# A nanobody interface on a Herpetosiphon head-tail adaptor protein

The nanobody covered a surface of strands and adjoining loops on the head-tail adaptor protein from Herpetosiphon, where hydrophobic side chains lay among polar and charged ones. All structures and binding effects described here were computed rather than measured, and may not hold in reality.

Target sequence: MMAIDAHFNHRCEVQRAETTQDDYNTDILTWKTHLTDVACRLVIKEERVQRTDDAERAVITTYALMVRAGTDIQHGDRIVNLVIDGVATTGGYRIDQIKPRRAASQRHITCTVEYFHDRS

Starting nanobody: QVQLVESGGGLVQAGGSLRLSCAASGSISYVLLWGWYRQAPGKQREVVATSLSPDNTNYADSVKGRFTISRDNDKNTVDLQMNNLKPEDTADYYCRAVVVDPDDDFDSYWGQGTQVTVSS

Predicted structure:
């Protein structure tokens, strides 16, 4: 039996957009902390080396985020304050797609994520 | 460049139903929040219904149980099914899309509006 919990050695905060209304009854969206100290794993899904005509190489990396089954995340949430092996990282990841899971097995949730830079 | 186009408004007798639709024209990326808002003559605009996800919707108390917001991620559309309409629902109805911009937290787009008139 694979020890899934031993692979969830990253920690993150999950933020979810919440709405308030301004003085003109328009919804204002802000990111609010939804979950803290979430056990997770950021996984490199694909690295592609693209060559340019001048022999420069660009590395294009796509990511997936894994969390325990039952973690309350949804499309549109974002991941911030990711800590990998005790080291804080910058930027964050927006949850794009949550992949379906088999109900009969205890598995993790895998999300397709897109990196974003820290807000200035 | 991006325009939201509402349709489905019109004149209806009290107790009747209408379905409003809103579609983005042009290229629009991920829409985080879809919303329907309304404004009656001489009144402030108010929120009618919002959807942060298929499972995270909110409704004004005055329409709860009668109106249903739904979204189609593949078509970048949002609909508002309005049942058991009352004269108090008479207003201009506007759709709104909020997208997440990597440079800014949120960008808003508004439709031009569609008139709904409910006669007694």
């Amino acid at each position: 039996m694979m020890a899934i919990d031993a692979h969830f050695n990253h920690r993150c905060e999950v933020q979810r957009a919440e709405t308030t209304q301004d003085d003109y009854n328009t919804d204002i969206l802000t990111w609010k902390t939804h979950l803290t100290d979430v056990a997770c794993r950021l996984v490199i899904k694909e690295e592609r080396v693209q060559r340019t005509d001048d022999a420069e190489r660009a590395v294009i990396t796509t990511y997936a985020l894994m969390v325990r089954a039952g973690t309350d995340i949804q499309h549109g949430d974002r991941i911030v304050n990711l800590v990998i092996d005790g080291v804080a990282t910058t930027g964050g990841y927006r949850i794009d797609q949550i992949k379906p899971r088999r109900a009969a097995s205890q598995r993790h949730i895998t999300c397709t994520v897109e990196y974003f830079h820290d807000r200035s | 460049q991006v325009q939201l186009v509402e349709s489905g408004g019109g004149l209806v007798q009290a107790g009747g139903s209408l379905r409003l639709s809103c579609a983005a024209s042009g290229s629009i990326s991920y829409v985080l929040l879809w919303g329907w808002y309304r404004q009656a003559p001489g009144k402030q605009r108010e929120v009618v219904a919002t959807s942060l996800s298929p499972d995270n919707t909110n409704y004004a108390d005055s329409v709860k149980g009668r109106f249903t917001i739904s979204r189609d991620n593949d078509k970048n559309t949002v609909d508002l099914q309005m049942n058991n309409l009352k004269p108090e629902d008479t207003a201009d109805y506007y759709c709104r899309a909020v997208v997440v911009d990597p440079d800014d937290d949120f960008d808003s787009y508004w439709g031009q509006g569609t008139q709904v008139t409910v006669s007694s």

Residues were numbered sequentially along each chain, without an antibody scheme. At the start, binder Leu32, Leu33, Val98 and Phe106 gathered around target Leu29, while binder Tyr37, Arg45, Arg96 and Trp110 met the target strand from Asn25 to Asp27. Each nanobody mutant was made from, and compared with, the best design so far, called the working design.

## The binding loops around target Leu29 and Gly76

Asn56Thr + Phe106Tyr scored far below the starting design. Binder Asn56 in CDR2 had only grazed target Gln74, whereas Phe106 in CDR3 had rested against target Leu29, Thr30 and Trp31. The mutant could not be placed reliably on the target. An added hydroxyl may have suited this largely nonpolar patch poorly, but neither mutation was tested alone.

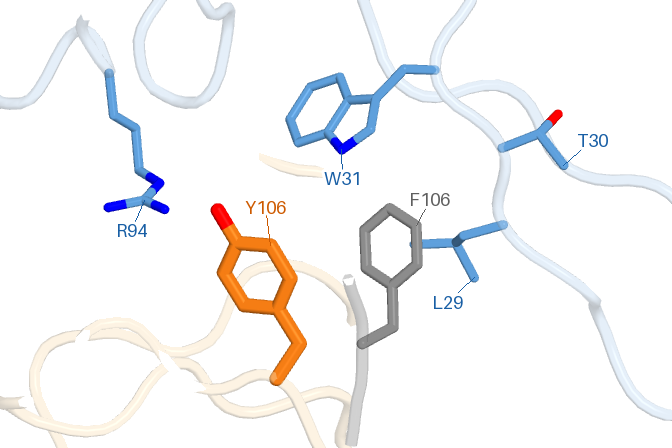
Phe106Tyr overlaid on the starting pose near target Leu29, Thr30 and Trp31, with the old side chain gray, the new one orange and target residues blue. Each close-up shows one of several predicted models, with close polar atoms joined by dashes; a bond that most other predictions lack is treated as absent in the text.

With Leu32Asn + Leu33Ser + Asn56Arg + Phe106Trp, computed binding went down sharply. Both CDR1 leucines had touched target Leu29, and binder Leu32 had also reached target Trp31 and Gly76. No dependable complex emerged. Small polar replacements plausibly removed hydrophobic cover, although the bulkier residues at binder positions 56 and 106 could also have contributed.

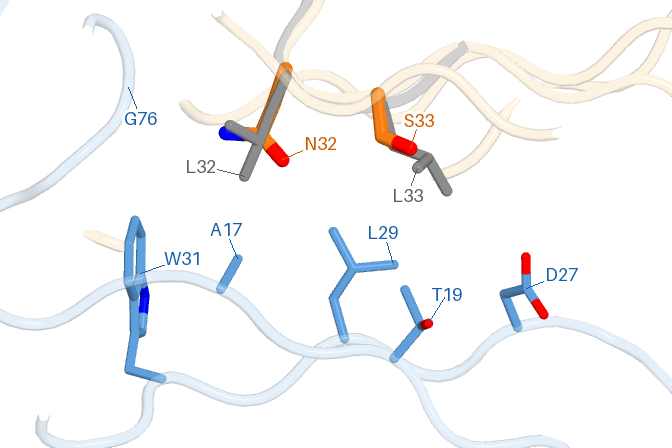
Leu32Asn + Leu33Ser overlaid on the starting pose beside target Leu29, Trp31 and Gly76.

Tyr30His + Val100Ala left predicted affinity about level and was not kept. In CDR1, Tyr30 had hydrogen-bonded to target His75 and lain against it and Gly76. The histidine instead met target Arg94 and Asp96 and hydrogen-bonded to Glu114. In CDR3, alanine reduced the valine's packing against target Arg94 to a light touch, so gains and losses may have cancelled.

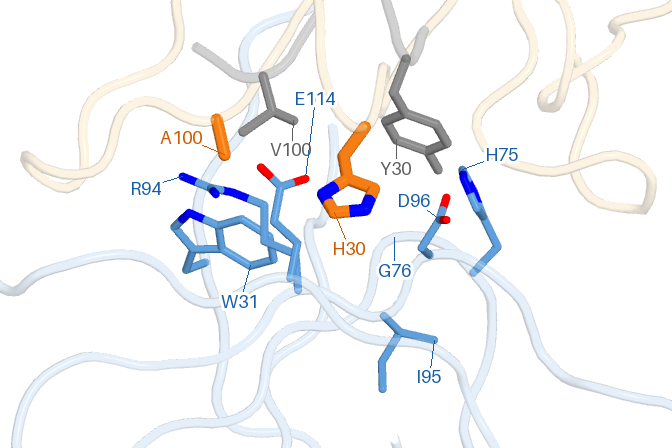
Tyr30His + Val100Ala with target His75, Arg94, Asp96 and Glu114.

Predicted affinity fell steeply for Leu32Phe + Leu33Glu. The two leucines over target Leu29 were again replaced, and the mutant's position was uncertain. Glutamate would have brought negative charge close to target Asp27, making repulsion a reasonable explanation, though the phenylalanine's effect could not be separated.

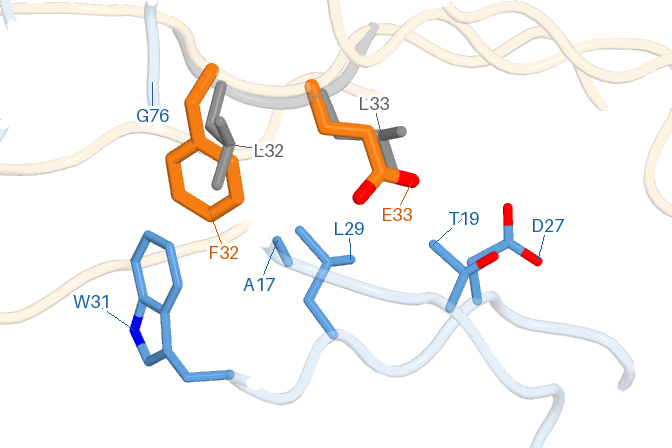
Leu32Phe + Leu33Glu superimposed on the starting pose near target Asp27, Leu29 and Trp31.

## CDR3 from base to tip

Arg96Lys alone sent computed binding far down. At the base of CDR3, the arginine had lain against target Thr26 and hydrogen-bonded to the backbone of target Asp27. Lysine preserved the charge but gave no trustworthy binding geometry, suggesting that the site depended on the reach and flat, hydrogen-bonding guanidinium group of arginine.

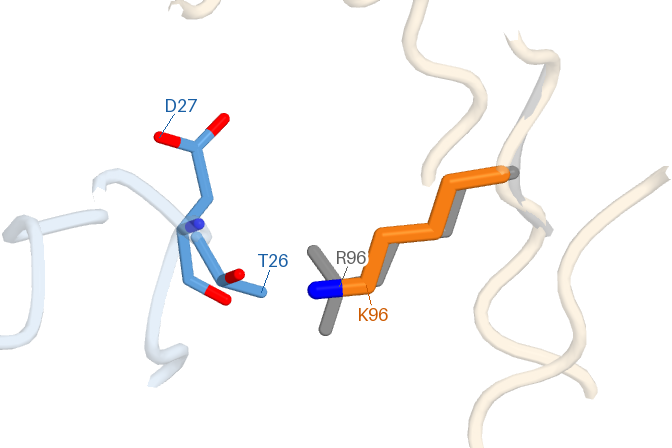
Arg96Lys overlaid on the starting pose beside target Thr26 and Asp27.

Asp103His scored above the starting design and became the working design. The aspartate at the CDR3 tip had made no persistent contact, while histidine brushed target His117, Asp118 and Arg119. Such light contacts did not fully explain the gain. Removing a negative charge near target Asp118 may have helped.

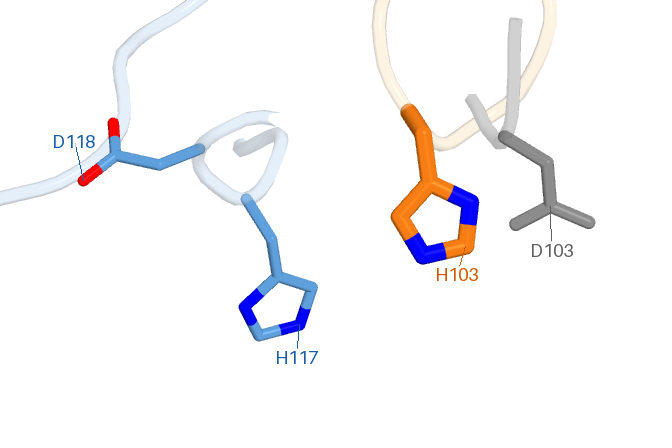
Asp103His beside target His117 and Asp118.

For Tyr30Ser + Arg96Lys + Val98Ala + Pro102Thr, predicted affinity fell a long way. Binder Tyr30 had covered target His75 and Gly76, Val98 had pressed on target Leu29, and Pro102 had skimmed target Phe116 and His117. New contacts could not be assigned. Arg96Lys, already costly alone, may have been enough to cause the loss, so little could be inferred about the other mutations.

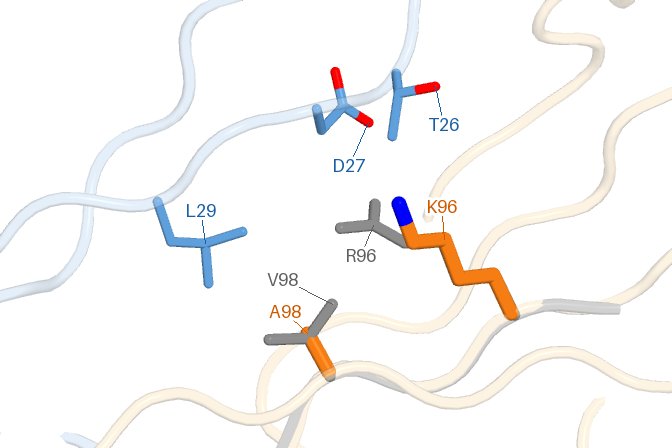
Arg96Lys + Val98Ala overlaid on the working design's pose near target Thr26, Asp27 and Leu29.

## CDR2 and the flanks of CDR3

Computed binding went down with Leu52Tyr. In the working design, this CDR2 leucine had lightly touched target Ala17, Thr19 and Leu29, whereas tyrosine settled against Ala17. The contacts did not account for the decline, although the larger, more polar ring may have been harder to accommodate.

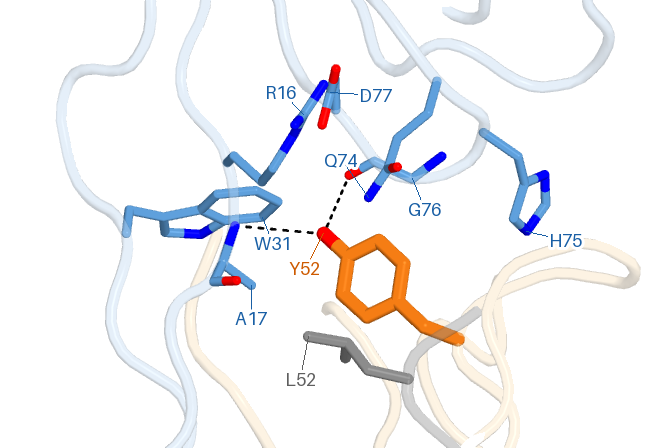
Leu52Tyr among target Ala17, Trp31, Gln74 and His75.

Asp101Ser scored about even with the working design and was not carried forward. Both side chains at this CDR3 position only grazed target Arg94. Elsewhere, binder Val100 gained packing against target Trp31 and the backbone of binder His103 bonded to target Arg119, while binder Gln44 lost a hydrogen bond to the target Asp23 backbone. These shifts apparently offset one another.

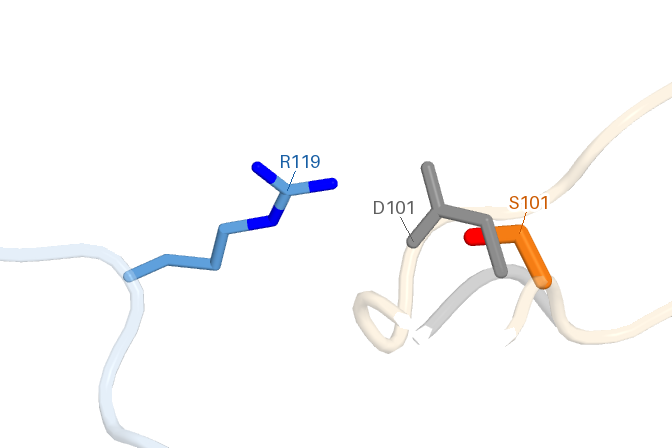
Asp101Ser with target Arg119.

Thr50Asn + Phe106Trp scored below the working design. Binder Thr50 in CDR2 had made marginal contact with target Asp27, and binder Phe106 had covered target Leu29 through Trp31. The mutant's placement was unreliable. Tryptophan may have been too large for the phenylalanine's site, but a cost from the asparagine remained possible.

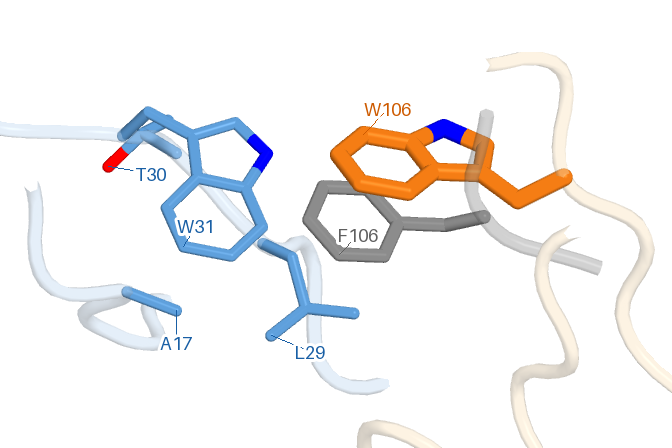
Phe106Trp near target Ala17, Leu29, Thr30 and Trp31.

Predicted affinity fell with His103Asp + Phe106Met. The first mutation reversed the earlier favorable change beside target His117 through Arg119, and the second replaced a flat ring against target Trp31 with a flexible chain. No clear pose was obtained, and because the reversal was expected to cost something by itself, methionine's share was unknown.

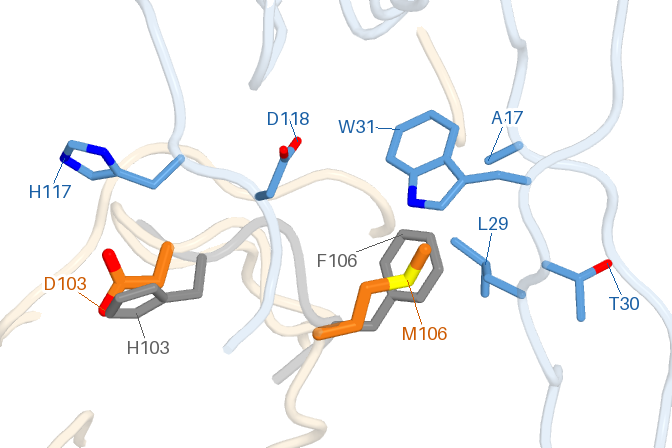
His103Asp + Phe106Met with target Leu29, Trp31, His117 and Asp118.

Val98Met + Val100Gln brought computed binding down markedly. These CDR3 valines had rested on target Leu29 and Arg94, respectively, and their replacements could not be located with confidence. Methionine may have crowded the Leu29 contact, or glutamine may have offered a poorer packing surface than a nonpolar side chain.

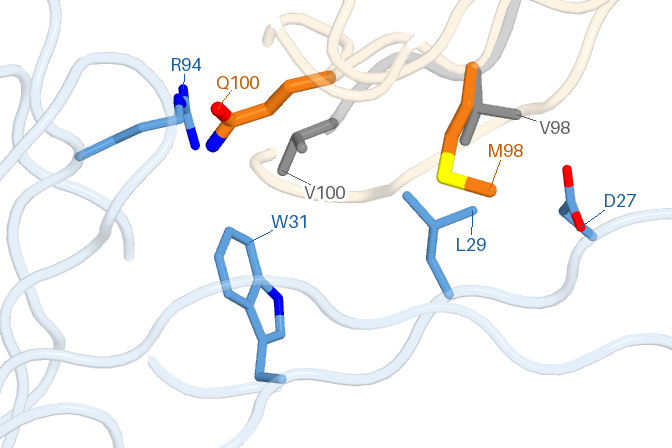
Val98Met + Val100Gln superimposed on the working design's pose near target Leu29, Trp31 and Arg94.

## The surface between target Asp27 and Arg94

With Tyr30Ser + Thr50Arg, predicted affinity rose, and both mutations joined His103 in the working design. Serine gave up the tyrosine's contacts with target His75 and Gly76 and formed no stable replacement. Arginine lay against target Asp27 and made a salt bridge where threonine had scarcely reached. That charge pair was the likelier source of the gain, although it was not isolated.

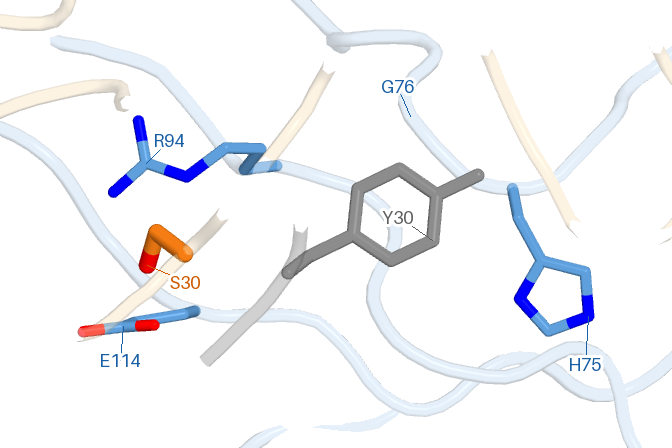
Tyr30Ser near target His75, Gly76, Arg94 and Glu114.

Leu32Val + Leu33Phe + Asp104Val + Asp105Ser scored far below the new working design. Binder Asp104 in CDR3 had hydrogen-bonded to target Trp31 and formed salt bridges with target Arg78 and Arg94, while binder Asp105 had paired with target Arg119. The mutant had no well-defined pose. Removing both acids from this basic region, reshaping the CDR1 contacts over target Leu29, or both could have been responsible.

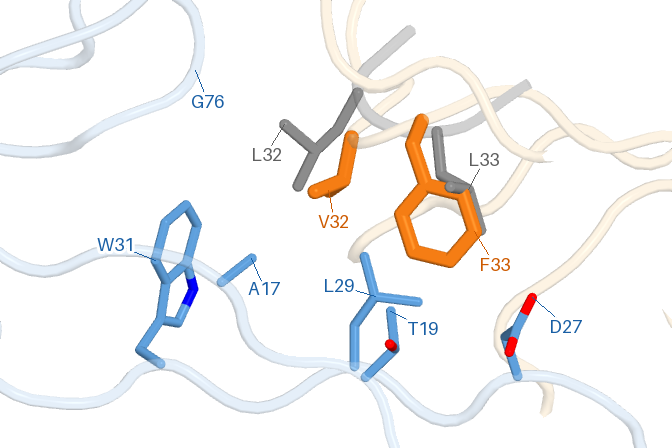
Leu32Val + Leu33Phe overlaid on the working design's pose beside target Asp27, Leu29 and Trp31.

Computed binding went up for Val100Phe + Asp104Gly, and both mutations were kept. Phenylalanine retained the valine's contact with target Arg94 and extended to target Trp31 and Gly76. Glycine surrendered the aspartate's salt bridges, but its backbone hydrogen-bonded to target Trp31 and Arg78. Binder Asp101 and Asp105 gained salt bridges to target Arg119 and Arg78, respectively, and binder His103 bonded to the target His117 backbone. Broader packing and a readjusted loop may together have outweighed the lost charge.

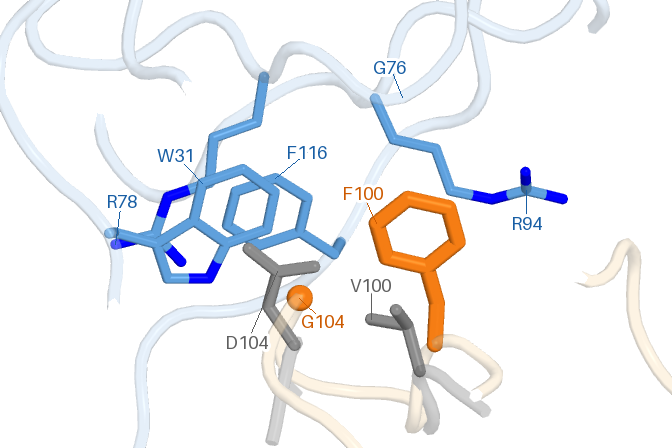
Val100Phe + Asp104Gly among target Trp31, Gly76, Arg78 and Arg94.

Ser30Asp + Leu32Tyr + Leu33Lys + Pro102Gln raised predicted affinity and was adopted. Aspartate formed a salt bridge with target Arg94, which serine had only brushed. Tyrosine kept the leucine's contacts with target Leu29 and Gly76 and added Ala17. Lysine exchanged packing against target Asp27 and Leu29 for a salt bridge to Asp27, while binder Tyr37 moved its hydrogen bond to that residue's backbone and gained contact with target Thr26. Glutamine, which unlike proline has a backbone NH, made a main-chain hydrogen bond with the target His117 backbone. Better charge matching was a plausible contributor, but no single mutation could be credited.

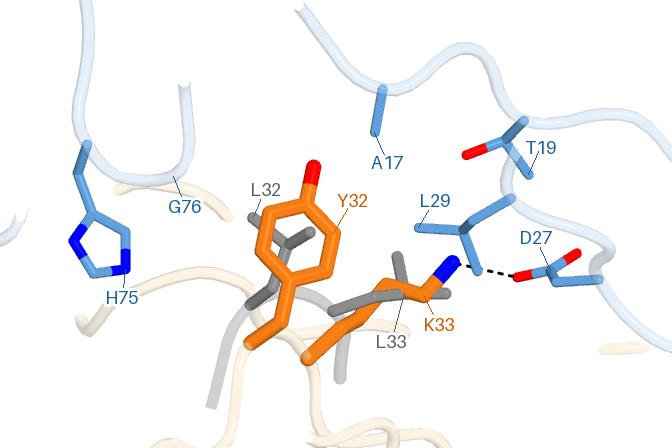
Leu32Tyr + Leu33Lys with target Ala17, Asp27, Leu29 and Gly76.

## The whole interface

This last mutant was the best overall and scored far above the start in predicted binding. It carried Tyr30Asp + Leu32Tyr + Leu33Lys + Thr50Arg + Val100Phe + Pro102Gln + Asp103His + Asp104Gly, and its interface was modelled with confidence.

Final nanobody: QVQLVESGGGLVQAGGSLRLSCAASGSISDVYKWGWYRQAPGKQREVVARSLSPDNTNYADSVKGRFTISRDNDKNTVDLQMNNLKPEDTADYYCRAVVFDQHGDFDSYWGQGTQVTVSS

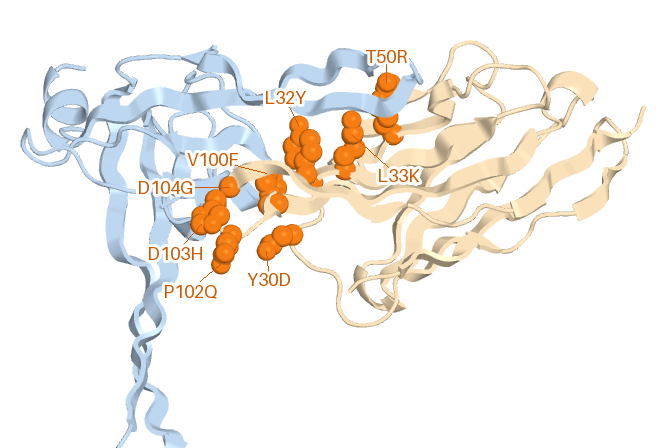
The final complex, with the target pale blue, the binder pale orange and side chains that differ from the start as orange spheres.

The predictions favored a hydrophobic center, with binder Tyr32, Val98, Phe100 and Phe106 covering the patch around target Leu29 and Trp31. Around it they favored complementary charges: binder Lys33 and Arg50 facing target Asp27, and binder aspartates at 30, 101 and 105 facing target Arg94, Arg119 and Arg78. Binder Arg96, with framework Tyr37, Arg45 and Trp110, held the target strand around Thr26. At the CDR3 tip, histidine was preferred to aspartate at 103, and positions 102 and 104 bonded through their backbones.

The clearest changes to avoid were Arg96Lys and Leu52Tyr, each of which lowered computed binding alone. More tentatively, because they appeared only in combinations, the predictions disfavored replacing binder Val98 or Phe106, putting small polar residues at 32 and 33, placing an acid at 33, or removing the acids at 104 and 105 together.